# Fitting an antibody to a helical patch on a Clostridium protein

A surface that mixes oily and polar side chains poses a chemical problem: a binder has to cover the nonpolar parts without stranding the polar groups that it pulls away from water. The DUF1659 domain-containing protein from Clostridium offers such a site, with a helix rich in valine and alanine beside a loop bearing asparagines. The binder here is an antibody Fv, made of heavy-chain and light-chain variable domains. All structures and outcomes below are computed predictions, and none has been measured.

The target sequence is: MPAETSLVSKSLILEIENGTKSSGEILYRKKTFSGLNPNATPEDLLVVAKAIKAVLADNTGRFLESDLSELIEV

The starting antibody is: VH: QVQLVQSGAEVKKPGSSVKVSCKASGGIFSNYAFSWVRQAPGQGLEWMGGIILYDGTTNYAQKFQGRVTITADESTSTAYMELSSLRSEDTAVYYCARDSPLTGFLAFWGQGTLVTVSS VL: DIVMTQSPDSLAVSLGERATINCKSSQSLLNSQFGLNQLAWYQQKPGQPPKLLIYWAFARASGVPDRFSGSGSGTDFTLTISSLQAEDVAVYYCQQYYSLPYTFGQGTKVEIK

Co-folded model of the target and the binder:
């Protein structure tokens, strides 16, 4: 049975510093910006992520993209 | 390096149409959006409309609705703006600019195309 | 439509002095999801297309000197040139990209006094 995916939405995820372990390892929490236009490019997402980072009080880790796709029988 | 190169200047009579081209290079054409902005002599900037290339969605400012048609040709990496029923007040420099469905600020601009409408 | 109003319409500033341009929108430009204001600034020199200077109200575009800075939030925004140079003589425009249609301020001409 043939199947395809159809991209429904994108999410931007920022890792935000959330303390340290006694070992010195930095802990991160995730801040998710969901329901973004599925046509957003990685370049666009990075521009937004960097602007958000610039106004945050906390340091950030990685910037991540999460994609949501529908499975479709064709 | 992103470059937007527009078609040359045009002289038109009232009531006619003009179609301005904007050829893009230095990137993946279908990943972007494009806006058209005009500037009458000695005047400010006026957004006319845009196109999202991935799905072909167009949006037009109400002032131009019904007179403007924005299209794109992926095979030639070229966006087009056609303005019909030209009037003398449509005399302006017409710019294409690269836009984005997520951001909306205009990072890259074409050199502009002067369209003169005279009787 | 969101109306963008700049002040002043023209500004004369001595070389090396501070130039300040204000932009007011008829409604808030704050994107509540991102916490960012959808406001850009452009520079346009005679015979040239506009050039992006600032986006998100504060972020400098690539290659823009750090004497250019943007500030403000909501409906009130400012472009500052901390030490005016001869090459900064131009017309400056603010633009909202909060909602369609995108709209520009009327422009502010900056000259050397």
């Amino acid at each position: 049975m043939p199947a395809e995916t159809s991209l429904v939405s994108k999410s931007l995820i920022l890792e935000i510093e959330n303390g340290t372990k006694s070992s010195g390892e930095i802990l991160y929490r995730k801040k998710t910006f969901s329901g973004l236009n599925p046509n957003a490019t990685p370049e666009d997402l990075l521009v937004v992520a960097k602007a958000i980072k610039a106004v945050l009080a906390d340091n950030t880790g990685r910037f991540l993209e999460s994609d949501l796709s529908e499975l479709i029988e064709v | 390096q992103v470059q937007l190169v527009q078609s040359g200047a045009e002289v038109k009579k009232p009531g006619s149409s003009v179609k301005v081209s904007c050829k893009a290079s230095g990137g993946i054409f279908s990943n972007y959006a494009f806006s058209w902005v005009r500037q009458a002599p000695g005047q400010g900037l006026e957004w006319m409309g845009g196109i999202i290339l991935y799905d072909g969605t167009t949006n037009y400012a109400q002032k131009f609705q019904g007179r403007v048609t924005i299209t794109a040709d992926e095979s030639t990496s070229t966006a087009y703006m056609e303005l019909s029923s030209l009037r003398s007040e449509d005399t302006a420099v017409y710019y294409c600019a690269r836009d984005s469905p997520l951001t909306g600020f205009l990072a890259f601009w074409g050199q502009g195309t002067l369209v003169t409408v005279s009787s | 439509d969101i109306v963008m109003t700049q002040s002043p319409d023209s500004l004369a500033v001595s070389l090396g002095e501070r130039a300040t341009i204000n932009c007011k929108s008829s409604q808030s430009l704050l994107n509540s999801q991102f916490g960012l204001n959808q406001l850009a600034w452009y520079q346009q020199k005679p015979g040239q297309p506009p050039k992006l200077l600032i986006y998100w109200a504060f972020a400098r575009a690539s290659g823009v000197p750090d004497r250019f800075s943007g500030s403000g939030s909501g409906t009130d925004f400012t472009l500052t040139i901390s030490s005016l140079q001869a090459e900064d003589v131009a017309v400056y425009y603010c633009q909202q990209y909060y909602s369609l249609p995108y709209t520009f301020g009327q422009g502010t001409k900056v000259e050397i006094k």

Residues are numbered sequentially along each chain, rather than by an antibody convention. In the starting model, the light chain mostly covers the target helix from Val47 to Val55, while the heavy chain meets the loop around Asn39 and the helix near Asp44. Each candidate is built on, and compared with, the best design so far, called the reference.

Candidate 1. Heavy-chain isoleucine 52 to asparagine, in CDR-H2, comes with light-chain alanine 59 to valine, in CDR-L2. The isoleucine only grazes target Asn39, and the alanine has no lasting contact. The pair is a better predicted binder and becomes the reference. Light-chain Val59 now reaches target Ala51, while heavy-chain Asn52 makes no steady contact. Extra nonpolar cover on the helix is a plausible benefit, but neither replacement is tried alone, so the credit cannot be divided.

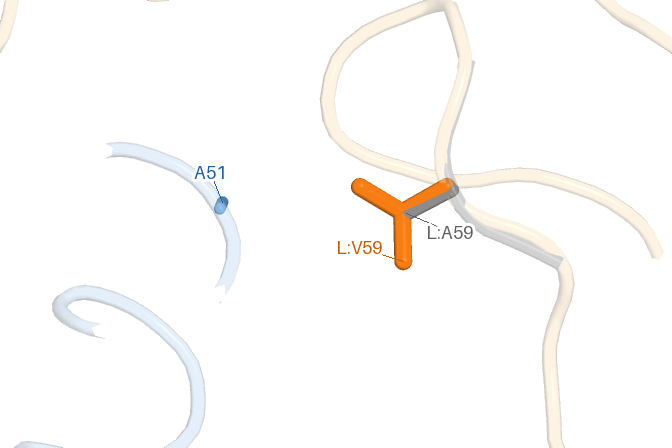
Light-chain alanine 59 to valine near target Ala51, with the old side chain in gray, the new one in orange and the target in blue. Only one of the repeated predictions is pictured each time, with dashes for its possible hydrogen bonds; the text counts only contacts that most of the models share.

Candidate 2. Heavy-chain serine 100 to valine changes a CDR-H3 residue that hydrogen-bonds to target Asp44. The candidate ranks far worse and is dropped. The complex cannot be modelled with confidence, so there are no new contacts to read. Valine has no hydroxyl to offer the carboxylate, and its branched side chain may also crowd the spot.

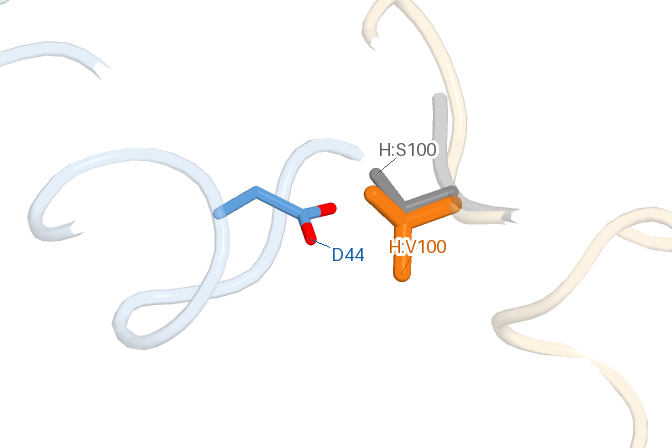
Heavy-chain serine 100 to valine beside target Asp44, with the variant overlaid on the earlier pose.

Candidate 3. Heavy-chain proline 101 to serine alters the next CDR-H3 residue, which rests against target Asn37 and Asn39. This is expected to reduce affinity, and the proline stays. The serine's backbone forms a hydrogen bond to Asn37, but the packing is gone. Proline restricts backbone motion, so a looser loop may add to the cost.

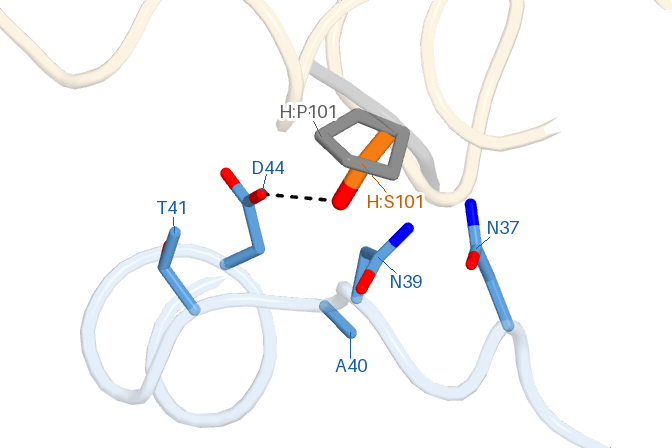
Heavy-chain proline 101 to serine, with target Asn37, Asn39, Ala40, Thr41 and Asp44.

Candidate 4. Heavy-chain tyrosine 54 to tryptophan enlarges a CDR-H2 ring that lies against target Asn39. Predicted binding is essentially unchanged, and the reference keeps its tyrosine. Tryptophan meets the same asparagine and finds no new partner, suggesting that either flat ring can do this job.

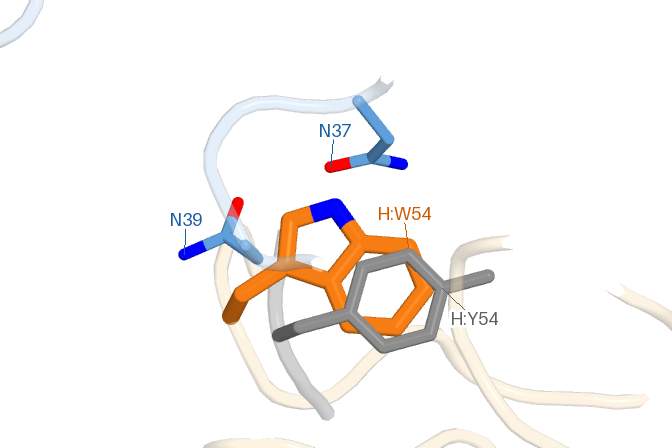
Heavy-chain tyrosine 54 to tryptophan near target Asn37 and Asn39.

Candidate 5. Light-chain tryptophan 56 to phenylalanine shrinks a CDR-L2 ring that contacts target Ala51. The replacement is predicted to boost binding and is carried forward. Phenylalanine keeps Ala51 and adds Val48. The smaller, wholly nonpolar ring probably settles more closely against this stretch of helix.

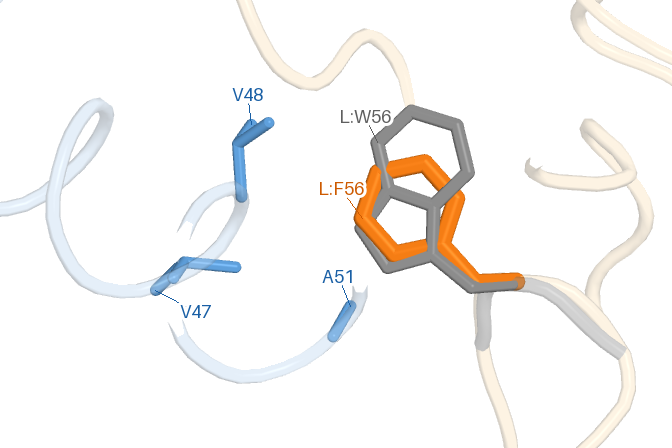
Light-chain tryptophan 56 to phenylalanine by target Val47, Val48 and Ala51.

Candidate 6. Light-chain phenylalanine 56 to leucine swaps the ring lying on target Val48 and Ala51 for a branched aliphatic group. The result is a poorer predicted binder, so phenylalanine remains. Leucine only brushes Val47 and Ala51. Being hydrophobic is apparently not enough without the reach and broad face of a ring.

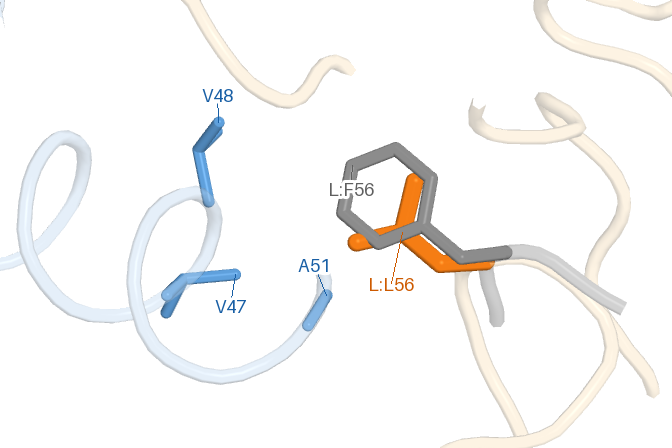
Light-chain phenylalanine 56 to leucine by target Val47, Val48 and Ala51.

Candidate 7. Heavy-chain serine 100 to valine returns on the updated reference, where the serine still bonds to target Asp44. It is computed to be strongly unfavorable and is discarded. Again no reliable pose emerges, so the improved light chain does not seem to compensate.

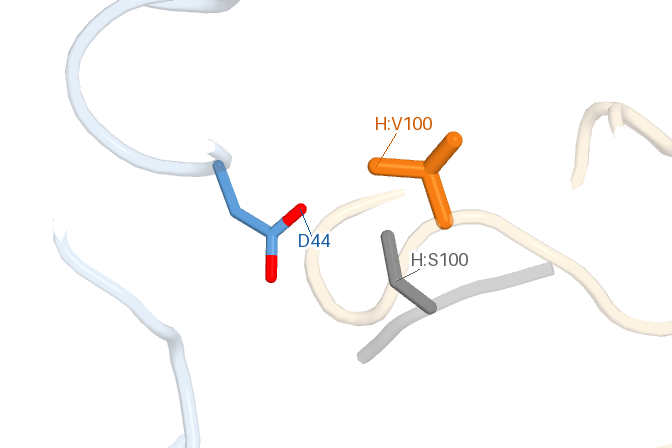
Heavy-chain serine 100 to valine next to target Asp44.

Candidate 8. Heavy-chain serine 100 to tyrosine moves the hydroxyl that bonds to target Asp44 onto the end of a large ring. The candidate ranks far worse, and serine is retained. Tyrosine lies against Glu43 and Asp44 without making the hydrogen bond. Heavy-chain Pro101, Leu102 and Thr103 also lose their contacts with target Asn37, Leu45 and Val47, respectively. Taken with the valine result, this suggests that the position needs a small side chain, with any hydroxyl close to the backbone.

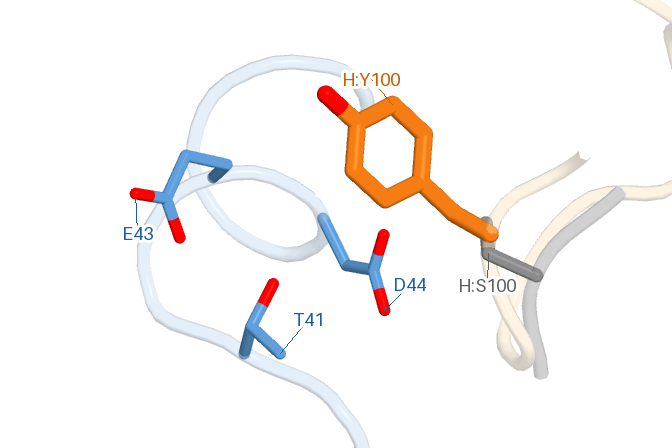
Heavy-chain serine 100 to tyrosine, with target Thr41, Glu43 and Asp44.

Candidate 9. Heavy-chain aspartate 99 to serine removes a charge from CDR-H3, at a residue with no steady target contact. It is expected to enhance affinity, and this design becomes the reference. The serine makes no steady contact either. Elsewhere, light-chain Leu36 picks up target Val55, and heavy-chain Pro101 lets go of Asn39. These shifts do not clearly explain the gain. The loop may sit differently, or it may help to remove negative charge from a loop that faces target Glu43 and Asp44.

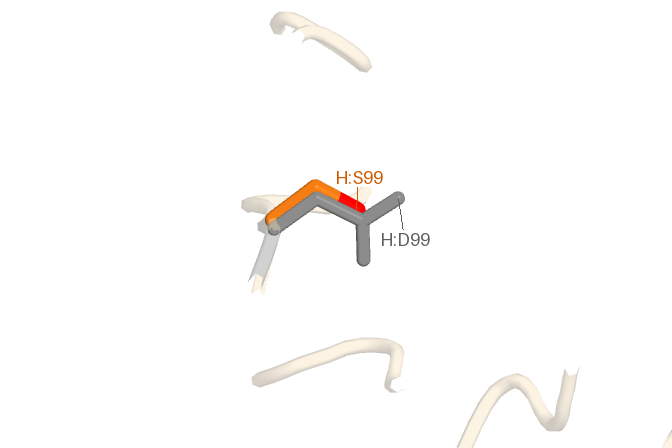
Heavy-chain aspartate 99 to serine, with no target residue near enough to be drawn.

Candidate 10. Light-chain phenylalanine 56 to alanine cuts the side chain covering target Val48 and Ala51 down to a methyl group. This is predicted to diminish binding and is not kept. Alanine scarcely reaches Ala51, light-chain Phe58 loses that same residue, and heavy-chain Tyr54 stops packing against target Asn37. The ring may therefore help to seat the antibody as well as supplying contacts of its own.

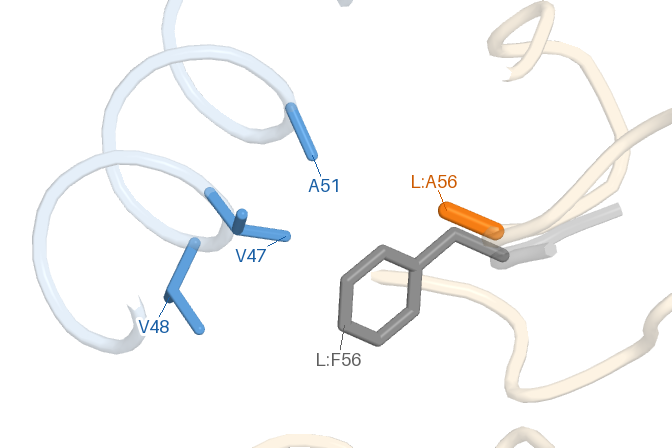
Light-chain phenylalanine 56 to alanine by target Val47, Val48 and Ala51.

Candidate 11. Heavy-chain alanine 33 to aspartate, in CDR-H1, accompanies heavy-chain threonine 103 to serine, in CDR-H3. The alanine has no regular contact with the target, while the threonine touches Val47. The combination is a much poorer predicted binder and is set aside. It yields no trustworthy pose. A new charge near the binding loops could be disruptive, but this candidate alone cannot separate that from the loss of threonine's methyl group.

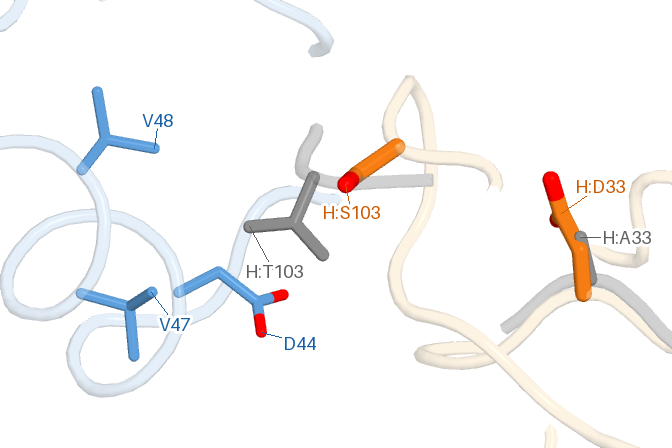
Heavy-chain threonine 103 to serine and alanine 33 to aspartate, overlaid on the earlier pose with target Asp44, Val47 and Val48.

Candidate 12. Light-chain phenylalanine 56 to tryptophan is paired with light-chain tyrosine 98 to histidine, in CDR-L3. The phenylalanine sits on target Val48 and Ala51, and the tyrosine has no steady contact. The pair ranks worse, leaving the reference in place. Tryptophan touches Val47, Val48 and Ala51, while histidine stays off the target. Heavy-chain Phe105 loses Val47, and heavy-chain Pro101 regains Asn39. The larger ring may gain its contact at a neighbor's expense. The outcome agrees with candidate 5, although the histidine could contribute.

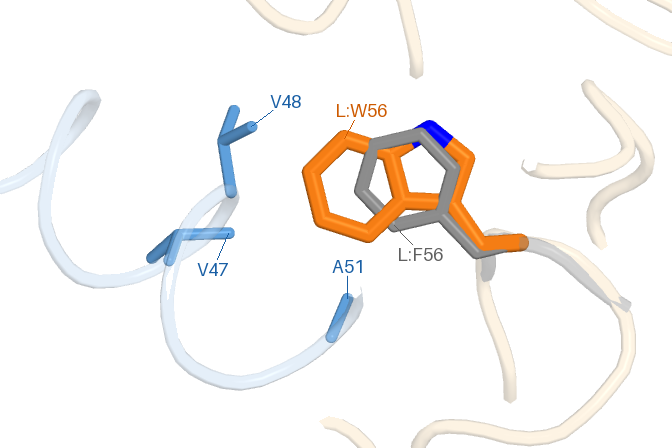
Light-chain phenylalanine 56 to tryptophan by target Val47, Val48 and Ala51.

Candidate 13. Heavy-chain threonine 57 to lysine, at a CDR-H2 position without steady target contact, joins heavy-chain serine 100 to valine, at the partner of target Asp44. Together they are expected to reduce affinity sharply, and neither is adopted. The binding arrangement is too uncertain to interpret. Valine has done this unaided, so little can be learned about the lysine.

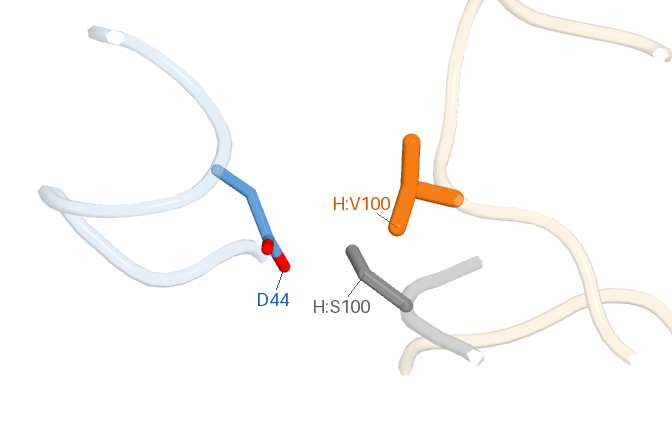
Heavy-chain serine 100 to valine facing target Asp44.

Candidate 14. Heavy-chain aspartate 55 to asparagine is combined with heavy-chain serine 100 to valine. The CDR-H2 aspartate bonds to target Asn39 in the starting model but has no steady contact in the reference, whereas the serine still engages Asp44. The pair is computed to be highly unfavorable and is dropped. No dependable pose is found, and the valine probably masks any effect of the asparagine.

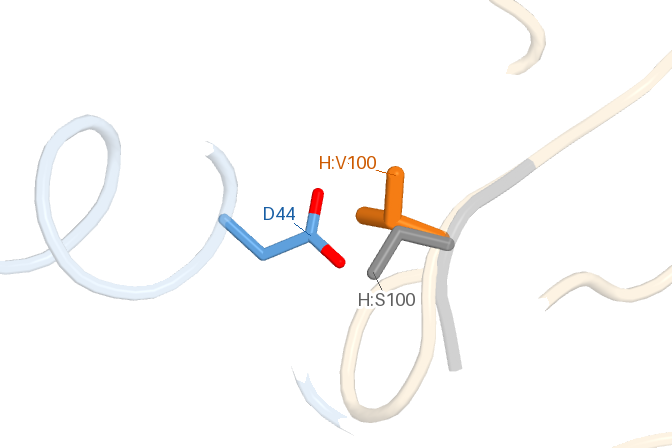
Heavy-chain serine 100 to valine near target Asp44, superimposed on the earlier pose.

Candidate 15. Heavy-chain threonine 103 to serine, on its own, trims the residue that touches target Val47. It ranks about level with the reference, which keeps threonine. The new serine hydrogen-bonds to target Asp44 through both side chain and backbone, and the backbone of heavy-chain Leu102 joins in. Meanwhile, heavy-chain Ser100 loses its bond to Asp44, so the carboxylate seems to trade partners for no net gain. This result also points to heavy-chain Asp33, alone or in combination, as the likely trouble in candidate 11.

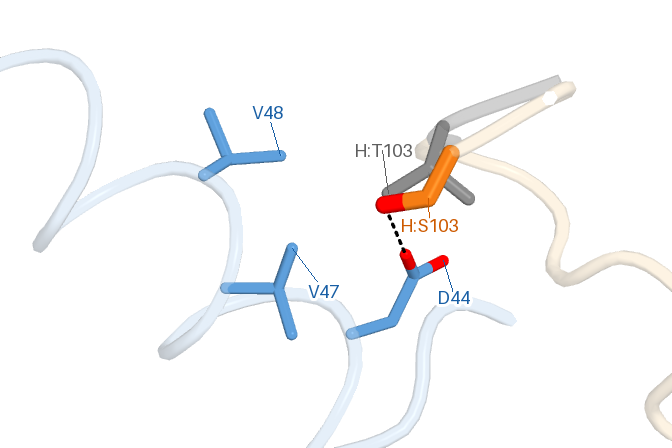
Heavy-chain threonine 103 to serine, with target Asp44, Val47 and Val48.

Candidate 16. Light-chain phenylalanine 34 to glutamine comes with light-chain phenylalanine 56 to tyrosine. The first ring, in CDR-L1, nestles among target Phe33, Leu36, Val48 and Ile52, and the second covers Val48 and Ala51. The replacements are predicted to diminish binding, and both phenylalanines stay. Glutamine retains only Ile52, and tyrosine only Ala51. Light-chain Gln33 also loses its hydrogen bond to the backbone of target Ser34, and light-chain Phe58 slips off Ala51. Both replacements bring polar groups to an oily surface, a likely mismatch, though their shares of the loss are unknown.

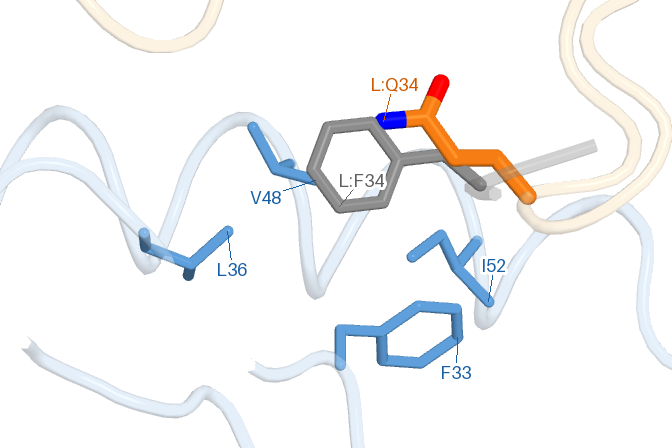
Light-chain phenylalanine 34 to glutamine among target Phe33, Leu36, Val48 and Ile52.

Candidate 17. Heavy-chain serine 100 to valine is made alone on the current reference, removing the hydroxyl that bonds to target Asp44. It ranks far worse and is not retained. The pose is once more unresolved, consistent with a position that suits a small polar side chain in each background tried.

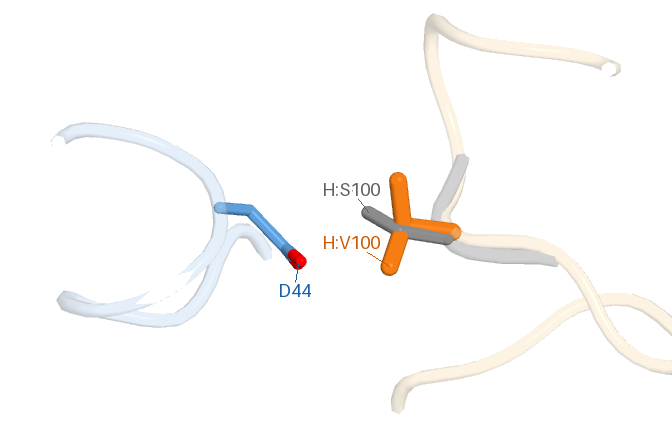
Heavy-chain serine 100 to valine at target Asp44, with the variant placed on the earlier pose.

The best design overall is candidate 9. It carries heavy-chain isoleucine 52 to asparagine and aspartate 99 to serine, along with light-chain alanine 59 to valine and tryptophan 56 to phenylalanine. It is a far better predicted binder than the starting antibody, although confidence in its modelled interface is only moderate.

Its sequence is: VH: QVQLVQSGAEVKKPGSSVKVSCKASGGIFSNYAFSWVRQAPGQGLEWMGGINLYDGTTNYAQKFQGRVTITADESTSTAYMELSSLRSEDTAVYYCARSSPLTGFLAFWGQGTLVTVSS VL: DIVMTQSPDSLAVSLGERATINCKSSQSLLNSQFGLNQLAWYQQKPGQPPKLLIYFAFVRASGVPDRFSGSGSGTDFTLTISSLQAEDVAVYYCQQYYSLPYTFGQGTKVEIK

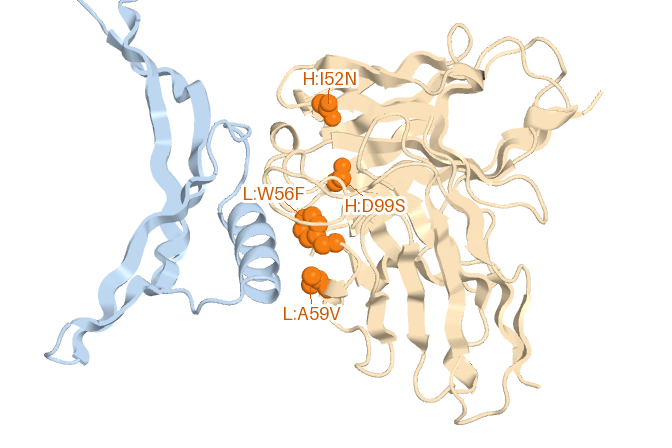
The whole final complex, with the target in pale blue, the antibody in pale orange and the side chains that differ from the start as orange spheres.

On the nonpolar part of this target, the predictions favor well-fitted hydrophobic side chains. Light-chain Phe34 covers target Phe33, Leu36, Val48 and Ile52, while light-chain Leu36 and Phe58 extend that cover along the helix to Val55. Light-chain position 56 does best with phenylalanine over Val48 and Ala51, ahead of tryptophan, leucine and alanine. Heavy-chain Leu102 nestles among target Leu36, Ala40, Asp44, Leu45 and Val48, and heavy-chain Phe105 and light-chain Tyr55 rest on Val47, though these three residues are never varied.

On the polar side, the predictions favor a hydrogen-bond partner for target Asp44, with serine at heavy-chain position 100 and either threonine or serine at 103. Near target Asn37 and Asn39, they favor heavy-chain Pro101 and an aromatic ring at heavy-chain position 54, with heavy-chain Asn31 bonding to Asn39 in the final model. Just away from the contact surface, serine is preferred to aspartate at heavy-chain position 99. The clearest things to avoid are valine or tyrosine at heavy-chain position 100 and the loss of the ring at light-chain position 56. Less certainly, the predictions also argue against aspartate at heavy-chain position 33 and against polar replacements for the light-chain phenylalanines that cover the helix.